# Shaping a nanobody against a Moorena mRNA interferase

The starting design is a 114-residue nanobody (VHH) that sets all three CDRs against an mRNA interferase from Moorena, spanning a loop, a short strand, a helix and the tail beyond it.

Target sequence, possibly one domain of the protein: MVAIPKQFEVYLVCLDPTIGFEIKKTRPCVIISPNEMNKYIKTVIIAPMTTAKRNYPTRVNLTFKGKEAQVVLDQIRTIDKSRLINKLGKLPEEIGNQVVDTLVEMFSRD

Starting nanobody: DVQLQESGGGLVQAGGSLRLSCAASGSTFPPLSMGWWRQAPGKEREFVARIRRRGRTELADSVKGRFTISIDSAENTLALQMNRLKPEDTAVYYCFAFAGNYYWGQGTQVTVSS

Predicted complex (target, then binder):
């Protein structure tokens, strides 16, 4: 039984089915939706994590469980909570702040 | 990863001007934003100015009307023009770039004498 997911928690998530260049497979994903949504809505918004480096400004670098990884903010998705398999941990506060800063900048008007 | 190198700091009399520069390298995409923070002796680091990739600028209230931030995309160089300097502007000035993560320069000393 999965507890209510909280912002910046990392879950193992089954992302398939996918098409084309969408990030796929079962992998760690960060919950980016706010706790208010996560409490009441049957879906969450996530960003996948990858060890494959791309030098994009919309990717946040971190070390998670001893491995270098990126949070992939160019491929955020809404998923049903049933896709959450198990909790793997939580982002450090500084990394969570950088994730939010990146999202705000991505969607900022001129 | 982005590497930053600052220049242009120094000693200047109150009322004078300085121009700080920050050269960025190590990235194939422009950062989402670049800017400056400063830290005076015994104080916390404070925001000075930021320029976003689309040109929008933001300045701290304490420097509005006196400081101007700009970027030369051809040379990938950030500049901070500081006019009408006051002793209160004395600080180490740190360049930053934001590209998913924050990257920081080593800092350059600005000293404004009476």
């Amino acid at each position: 039984m999965v507890a209510i997911p909280k912002q910046f928690e990392v879950y193992l998530v089954c992302l398939d089915p996918t098409i084309g260049f969408e990030i796929k497979k079962t992998r760690p994903c960060v919950i980016i939706s706010p706790n208010e949504m996560n409490k009441y809505i049957k879906t969450v918004i996530i960003a996948p994590m990858t060890t494959a480096k791309r030098n994009y400004p919309t990717r946040v670098n971190l070390t998670f469980k001893g491995k270098e990884a990126q949070v992939v903010l160019d491929q955020i998705r809404t998923i049903d909570k049933s896709r959450l398999i198990n909790k793997l941990g939580k982002l450090p506060e500084e990394i969570g702040n950088q994730v939010v800063d990146t999202l705000v900048e991505m969607f900022s008007r001129d | 990863d982005v590497q930053l190198q600052e220049s242009g700091g120094g000693l200047v009399q109150a009322g004078g001007s300085l121009r700080l520069s920050c050269a960025a390298s190590g990235s194939t995409f422009p950062p989402l934003s670049m800017g400056w923070w400063r830290q005076a002796p015994g104080k916390e680091r404070e925001f000075v100015a930021r320029i976003r990739r689309r040109g929008r600028t933001e300045l701290a209230d304490s420097v509005k009307g006196r400081f101007t931030i700009s970027i030369d995309s051809a040379e990938n160089t950030l500049a901070l023009q500081m006019n009408r300097l006051k002793p209160e502007d004395t600080a180490v000035y740190y360049c930053f770039a934001f590209a998913g993560n924050y990257y920081w320069g080593q800092g350059t000393q600005v000293t404004v004498s009476s």

Residues are numbered sequentially along each chain, not by an antibody scheme. In CDR1, Phe29 rests on the target's loop at Tyr56 and Pro57, while Leu32 lies between that proline and the target's helix residues Thr102 and Glu105. In CDR2, Arg52 forms a salt bridge with target Glu105, and Arg54 leans on Asp110 in the tail.

CDR3 runs across the site. Phe98 covers target Asp101 and Thr102, Ala99 touches target Pro57, and Gly100 makes a backbone-to-backbone hydrogen bond with the same proline. Binder Asn101 lies against the target's strand at Val60 and Asn61, hydrogen-bonding to Asn61 and to Gln98 in the helix. Binder Tyr102 bonds to target Gln98 and Asp101.

All structures and binding changes here are computational predictions, not measurements. Each variant is compared with its parent, the best design up to that point, and swaps always refer to the binder.

## 1. P30T and L32R

Swapping in P30T and L32R greatly reduces predicted binding. Pro30 only grazes target Pro57, but Leu32 fits between the target's loop and helix. The variant cannot be placed reliably, perhaps because a long, charged arginine suits that partly nonpolar spot poorly.

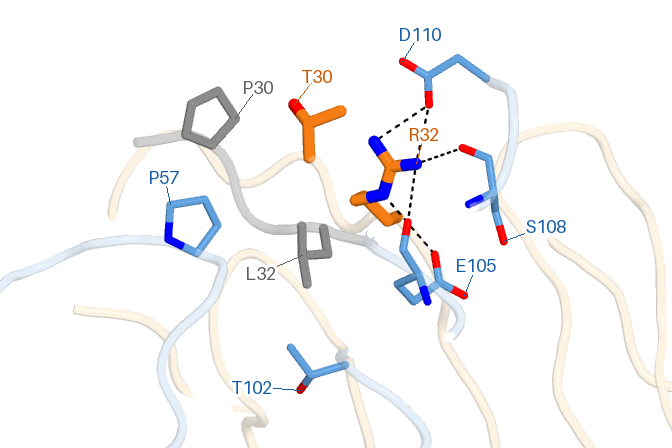
L32R and P30T near target Pro57, Thr102 and Glu105, with old side chains gray, new ones orange and target residues blue. These views use one predicted model apiece and draw its polar contacts as dashes; only those that persist from model to model count as bonds in the text.

## 2. L32R, R54H and R56N

Together, L32R, R54H and R56N are predicted to weaken binding severely. Besides replacing the leucine, they remove arginines near target Asp110. No dependable pose emerges, so lost packing and weaker attraction to the acidic tail are only plausible causes.

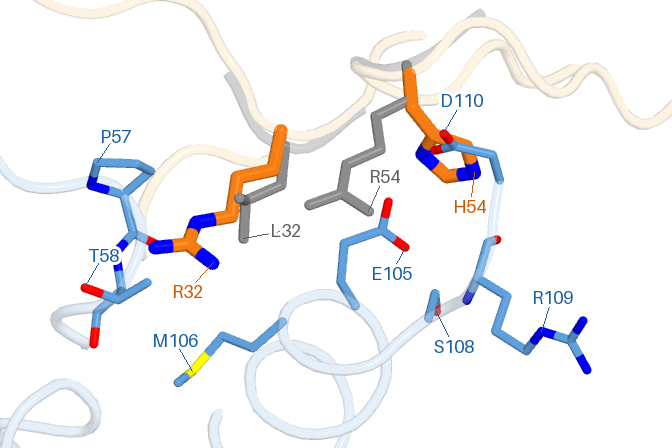
L32R and R54H, laid onto the parent's pose, near target Pro57, Glu105 and Asp110.

## 3. F29W, R52N and G100E

With F29W, R52N and G100E, the modelled interface deteriorates sharply. The swaps enlarge the ring on target Tyr56, remove the arginine paired with target Glu105, and add a side chain where the binder's backbone meets target Pro57. Any of these might explain why the binding position becomes uncertain.

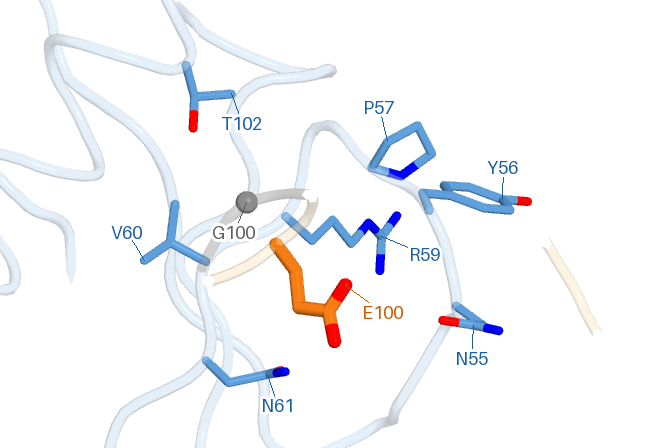
G100E, laid onto the parent's pose, near target Pro57, Arg59 and Thr102.

## 4. R52D, F98D and N101T

The set R52D, F98D and N101T is predicted to be very harmful. Its contacts are unresolved, but in the parent's arrangement the new aspartates would face target Glu105 and Asp101, suggesting charge repulsion. Threonine also lacks the amide with which binder Asn101 bonds to the target.

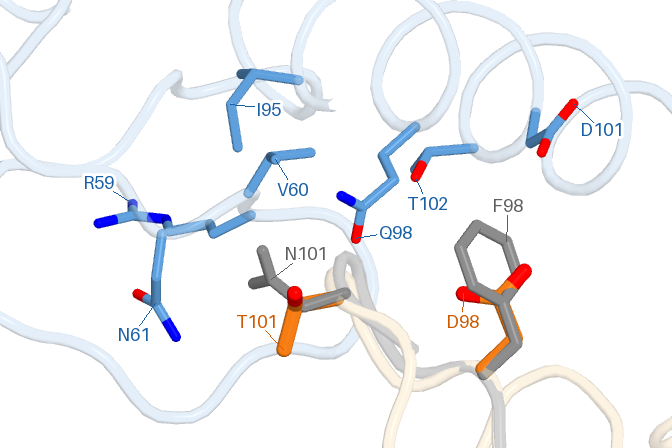
N101T and F98D, laid onto the parent's pose, near target Asn61, Gln98 and Asp101.

## 5. A99V and Y103F

Predicted binding is reduced by A99V and Y103F. In the parent, Ala99 sits on target Pro57 and Tyr103 only brushes target Asn61. Valine branches close to the backbone and may fit awkwardly, though there is no trustworthy pose to check this against.

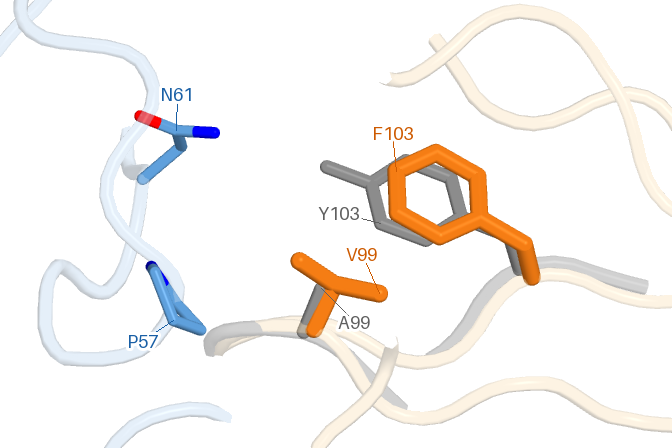
A99V and Y103F beside target Pro57 and Asn61.

## 6. P30M, L32D and N101D

Combining P30M, L32D and N101D lowers predicted binding steeply. The variant finds no clear placement. Asp32 would put negative charge beside target Glu105, and aspartate at binder position 101 cannot donate side-chain hydrogen bonds as asparagine does.

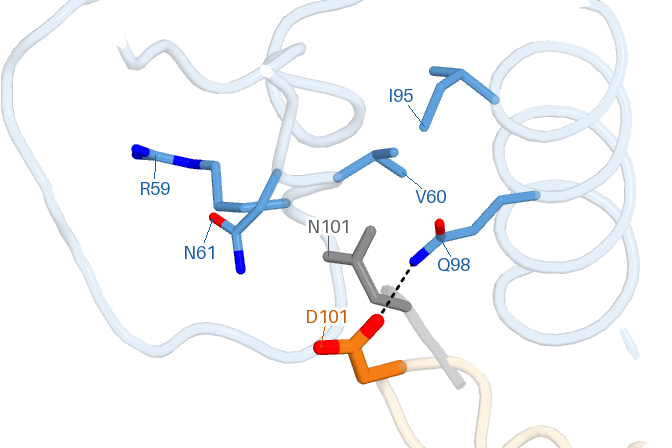
N101D near target Val60, Asn61 and Gln98.

## 7. L32H, G100E and Y102T

The modelled interface is much poorer with L32H, G100E and Y102T. Each replaces a contact residue: the leucine and glycine at target Pro57, and the tyrosine at target Gln98 and Asp101. With the new arrangement uncertain, the damage cannot be traced to one swap.

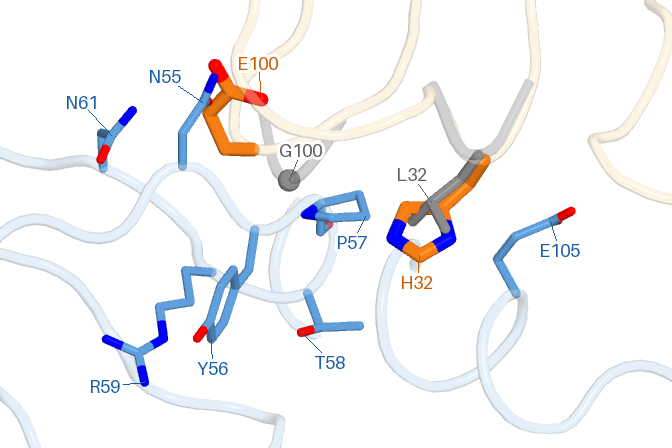
G100E and L32H, laid onto the parent's pose, near target Pro57, Thr58 and Glu105.

## 8. G26A, F98I and Y103I

Swapping in G26A, F98I and Y103I greatly improves predicted binding. Ile98 lies against target Glu105, whereas phenylalanine covered target Asp101 and Thr102. Ala26 and Ile103 make no lasting contact, replacing residues that hardly reached the target.

Elsewhere, binder Ser33 gains a hydrogen bond to target Glu105, and binder Arg52 gains one to target Ser108. A smaller hydrophobic residue at position 98 may let the nanobody settle better on the helix, although its effect is not isolated. All three swaps carry forward.

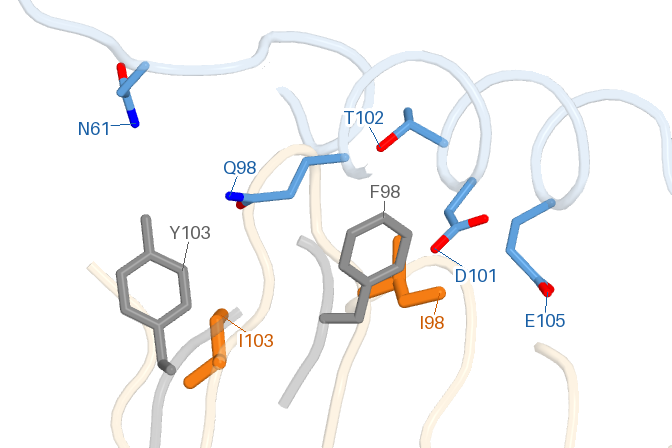
F98I and Y103I near target Asn61, Asp101, Thr102 and Glu105.

## 9. F29Q, G100N and N101S

F29Q, G100N and N101S are predicted to weaken binding drastically. In this parent, the Gly100 backbone bonds to both target Pro57 and Thr102, which may leave little room for a side chain. The variant, which has no reliable pose, also gives up the Phe29 ring and the Asn101 amide.

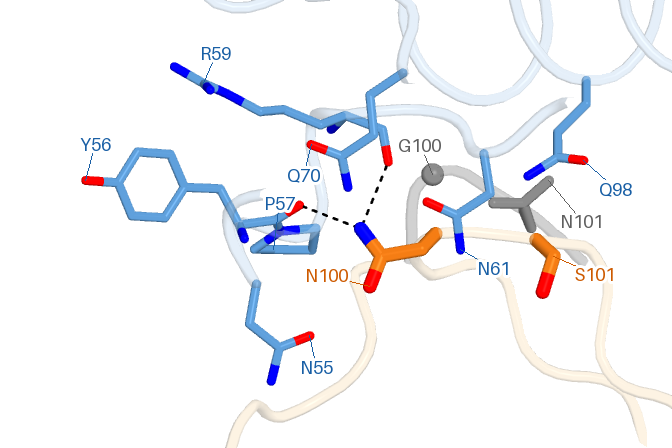
G100N and N101S near target Pro57, Asn61 and Gln98.

## 10. A26G, I98Y and N101S

Predicted binding falls sharply with A26G, I98Y and N101S. Tyrosine brings a bulky ring back to the target's helix, and serine may be too short to reproduce the bonds to target Asn61 and Gln98. Both explanations are tentative because the complex is poorly defined.

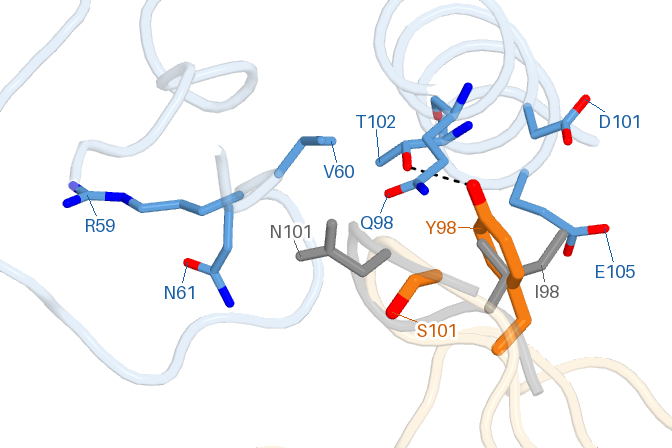
I98Y and N101S near target Asn61, Gln98 and Glu105.

## 11. L32F, R54G and A99Y

With L32F, R54G and A99Y, the modelled interface improves. Phe32 keeps leucine's contacts with target Pro57 and Glu105 and also reaches Thr58, Thr102 and Met106, apparently filling the space between loop and helix more completely. Where alanine met only target Pro57, Tyr99 stretches along Asn55 to Pro57 and bonds to the Asn55 backbone.

Gly54 largely lets go of target Asp110, but neighbouring Arg53 forms a salt bridge there and bonds to the backbone of target Met106 and Ser108. The hydrogen bonds recently gained by binder Ser33 and Arg52 disappear. This variant becomes the parent.

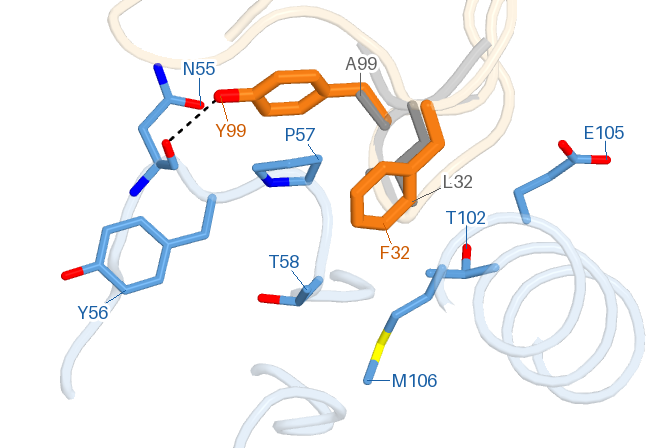
L32F and A99Y near target Asn55, Pro57, Thr102 and Met106.

## 12. P30M, G54R and Y99F

The combination of P30M, G54R and Y99F is predicted to be harmful. Phe99 still covers the target's loop but lacks the hydroxyl to bond with Asn55. Met30 remains peripheral, while binder Phe29 loses its hold on target Tyr56 and Pro57. Renewed contact between Arg54 and target Asp110 apparently does not compensate.

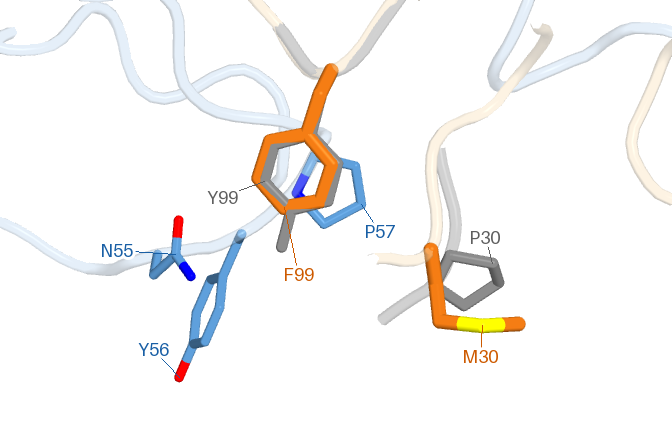
Y99F and P30M beside target Asn55, Tyr56 and Pro57.

## 13. S27A, G54Q and Y99K

S27A, G54Q and Y99K reduce predicted binding by a wide margin. Lys99 touches target Pro57 but loses Asn55 and Tyr56, suggesting that a flexible chain is a poor substitute for a flat ring. Gln54 reaches target Asp110, yet binder Arg53 loses its bonds to the backbone of target Met106 and Ser108.

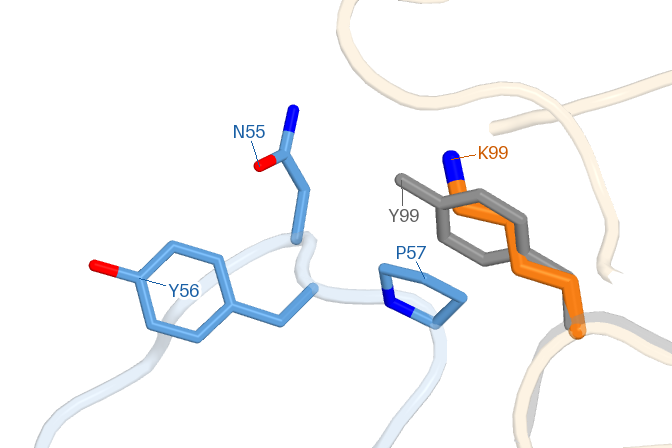
Y99K beside target Asn55, Tyr56 and Pro57.

## 14. F29Q, P30A and Y99S

The modelled interface deteriorates badly under F29Q, P30A and Y99S. Gln29 and Ala30 keep their predecessors' contacts, whereas Ser99 merely skims target Pro57 and Arg59. Losing tyrosine's surface and its bond to target Asn55 seems the likeliest cause.

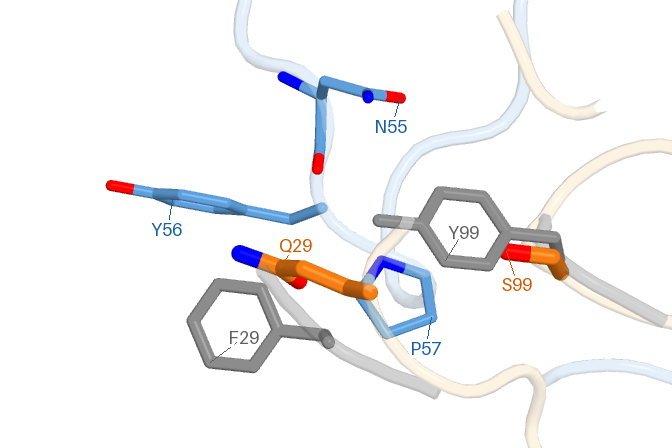
Y99S and F29Q beside target Asn55, Tyr56 and Pro57.

## 15. A26G and I98L

A26G with I98L is predicted to strengthen binding. Unlike alanine, the restored Gly26 bonds through its backbone to target Asn55, and binder Thr28 and Tyr99 gain bonds to the same residue. Leu98 keeps contact with target Glu105 while trading Thr102 for Asp101.

Some contacts go, including the bond from binder Asn101 to target Gln98. Glycine's flexibility may help CDR1 close around Asn55, or leucine may fit the helix better. Both swaps are kept.

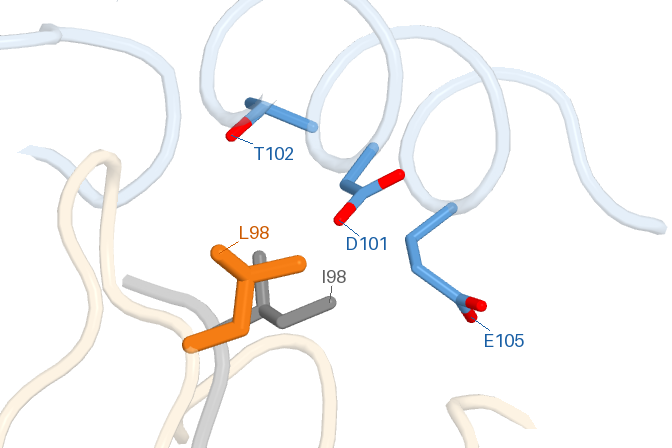
I98L against target Asp101, Thr102 and Glu105.

## 16. G26D, Y99I and G100D

Introducing G26D, Y99I and G100D is predicted to be highly harmful. Both glycines bond to the target through their backbones in the parent, and aspartate could crowd these close approaches. The tyrosine on the target's loop is also gone, and no convincing pose remains.

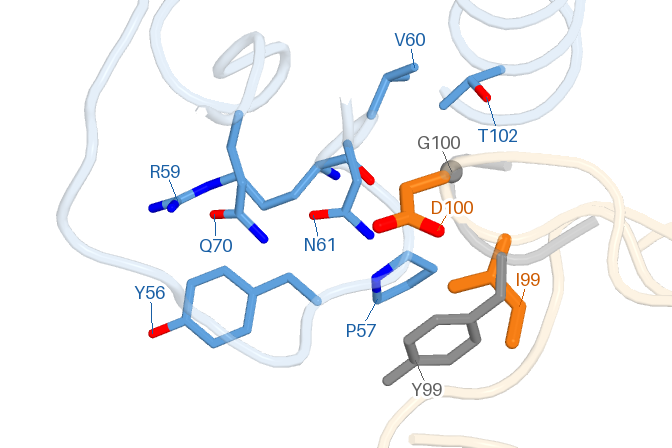
G100D and Y99I, laid onto the parent's pose, near target Tyr56, Pro57 and Thr102.

## 17. R52N, R53I and Y99F

Predicted binding declines with R52N, R53I and Y99F. Asn52 offers target Glu105 a hydrogen bond in place of a salt bridge, and Ile53 no longer engages the helix end or tail. Phe99 preserves the packing, but it and binder Thr28 lose their bonds to target Asn55. The cost appears to lie mainly in polar contacts.

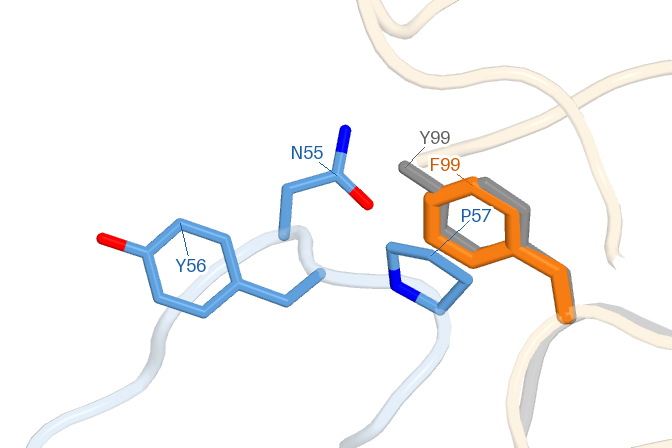
Y99F beside target Asn55, Tyr56 and Pro57.

## 18. F32L and Y99A

The reversions F32L and Y99A are predicted to weaken binding greatly. Leu32 keeps most of phenylalanine's contacts, missing only target Thr58. Ala99 retreats to target Pro57, and binder Gly26 loses its bond to target Asn55, suggesting that position 99 accounts for more of the loss.

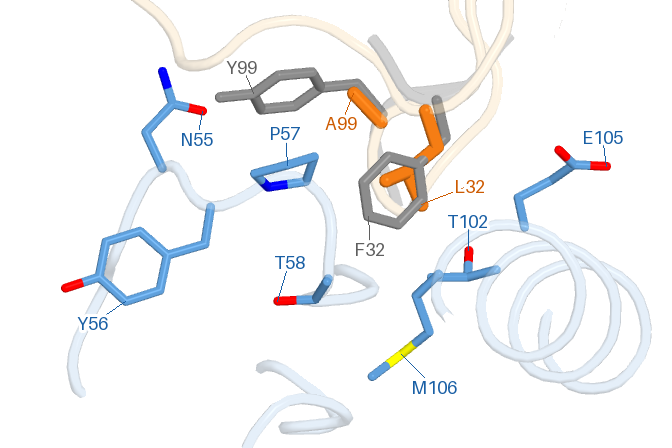
F32L and Y99A near target Asn55, Pro57, Thr58 and Met106.

## 19. F29Y, R53S and Y99S

With F29Y, R53S and Y99S, predicted binding is far weaker. Tyr29 extends to target Asn55, but binder positions 26 and 99 both lose their bonds to that residue. Ser53 drops arginine's salt bridge and backbone partners, so the grip seems to loosen at both ends of the site.

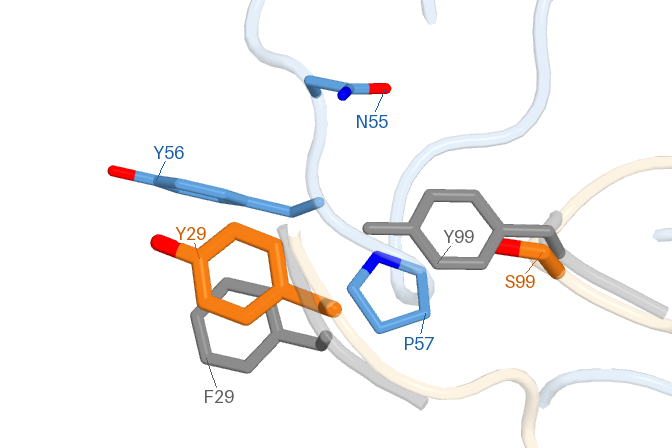
Y99S and F29Y beside target Asn55, Tyr56 and Pro57.

## The resulting design

Variant 15 is the best overall, with a confidently modelled interface and much stronger predicted binding than the starting design. It carries L32F, R54G, F98L, A99Y and Y103I.

Final nanobody: DVQLQESGGGLVQAGGSLRLSCAASGSTFPPFSMGWWRQAPGKEREFVARIRRGGRTELADSVKGRFTISIDSAENTLALQMNRLKPEDTAVYYCFALYGNYIWGQGTQVTVSS

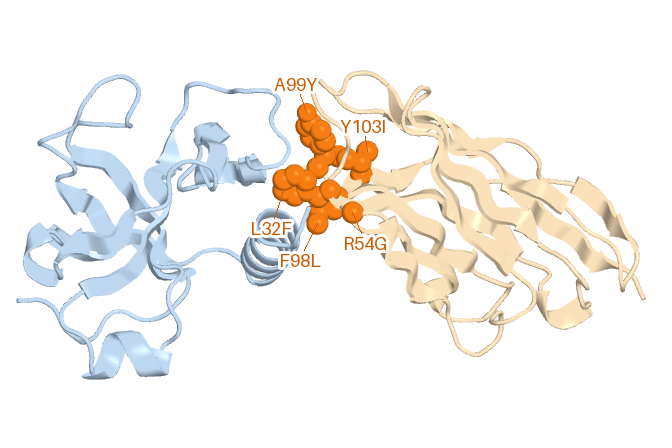
The whole final complex, with the target pale blue, the binder pale orange and side chains that differ from the start as orange spheres.

## What this target wants from a binder

Every variant combines swaps, so preferences at single positions are inferred. On the target's Asn55 to Pro57 loop, the predictions favor tyrosine at binder position 99, supplying both a ring and a hydroxyl, supported by Phe29, Gly26 and Thr28. Variants replacing that tyrosine with phenylalanine lose less than those with no ring there.

Toward the helix, they favor hydrophobic binder residues: phenylalanine at 32 and an aliphatic leucine or isoleucine at 98. The binder's Gly100, Asn101 and Tyr102 provide hydrogen bonds across loop, strand and helix. Its Arg52, Arg53 and Arg56 complement the acidic patch around target Glu105 and Asp110, while Arg54 and Tyr103 appear dispensable.

The predictions argue against charged or polar residues at binder position 32, acids facing the target's acidic helix, a side chain at 100, replacing the amide at 101, and giving up the tyrosine at 99.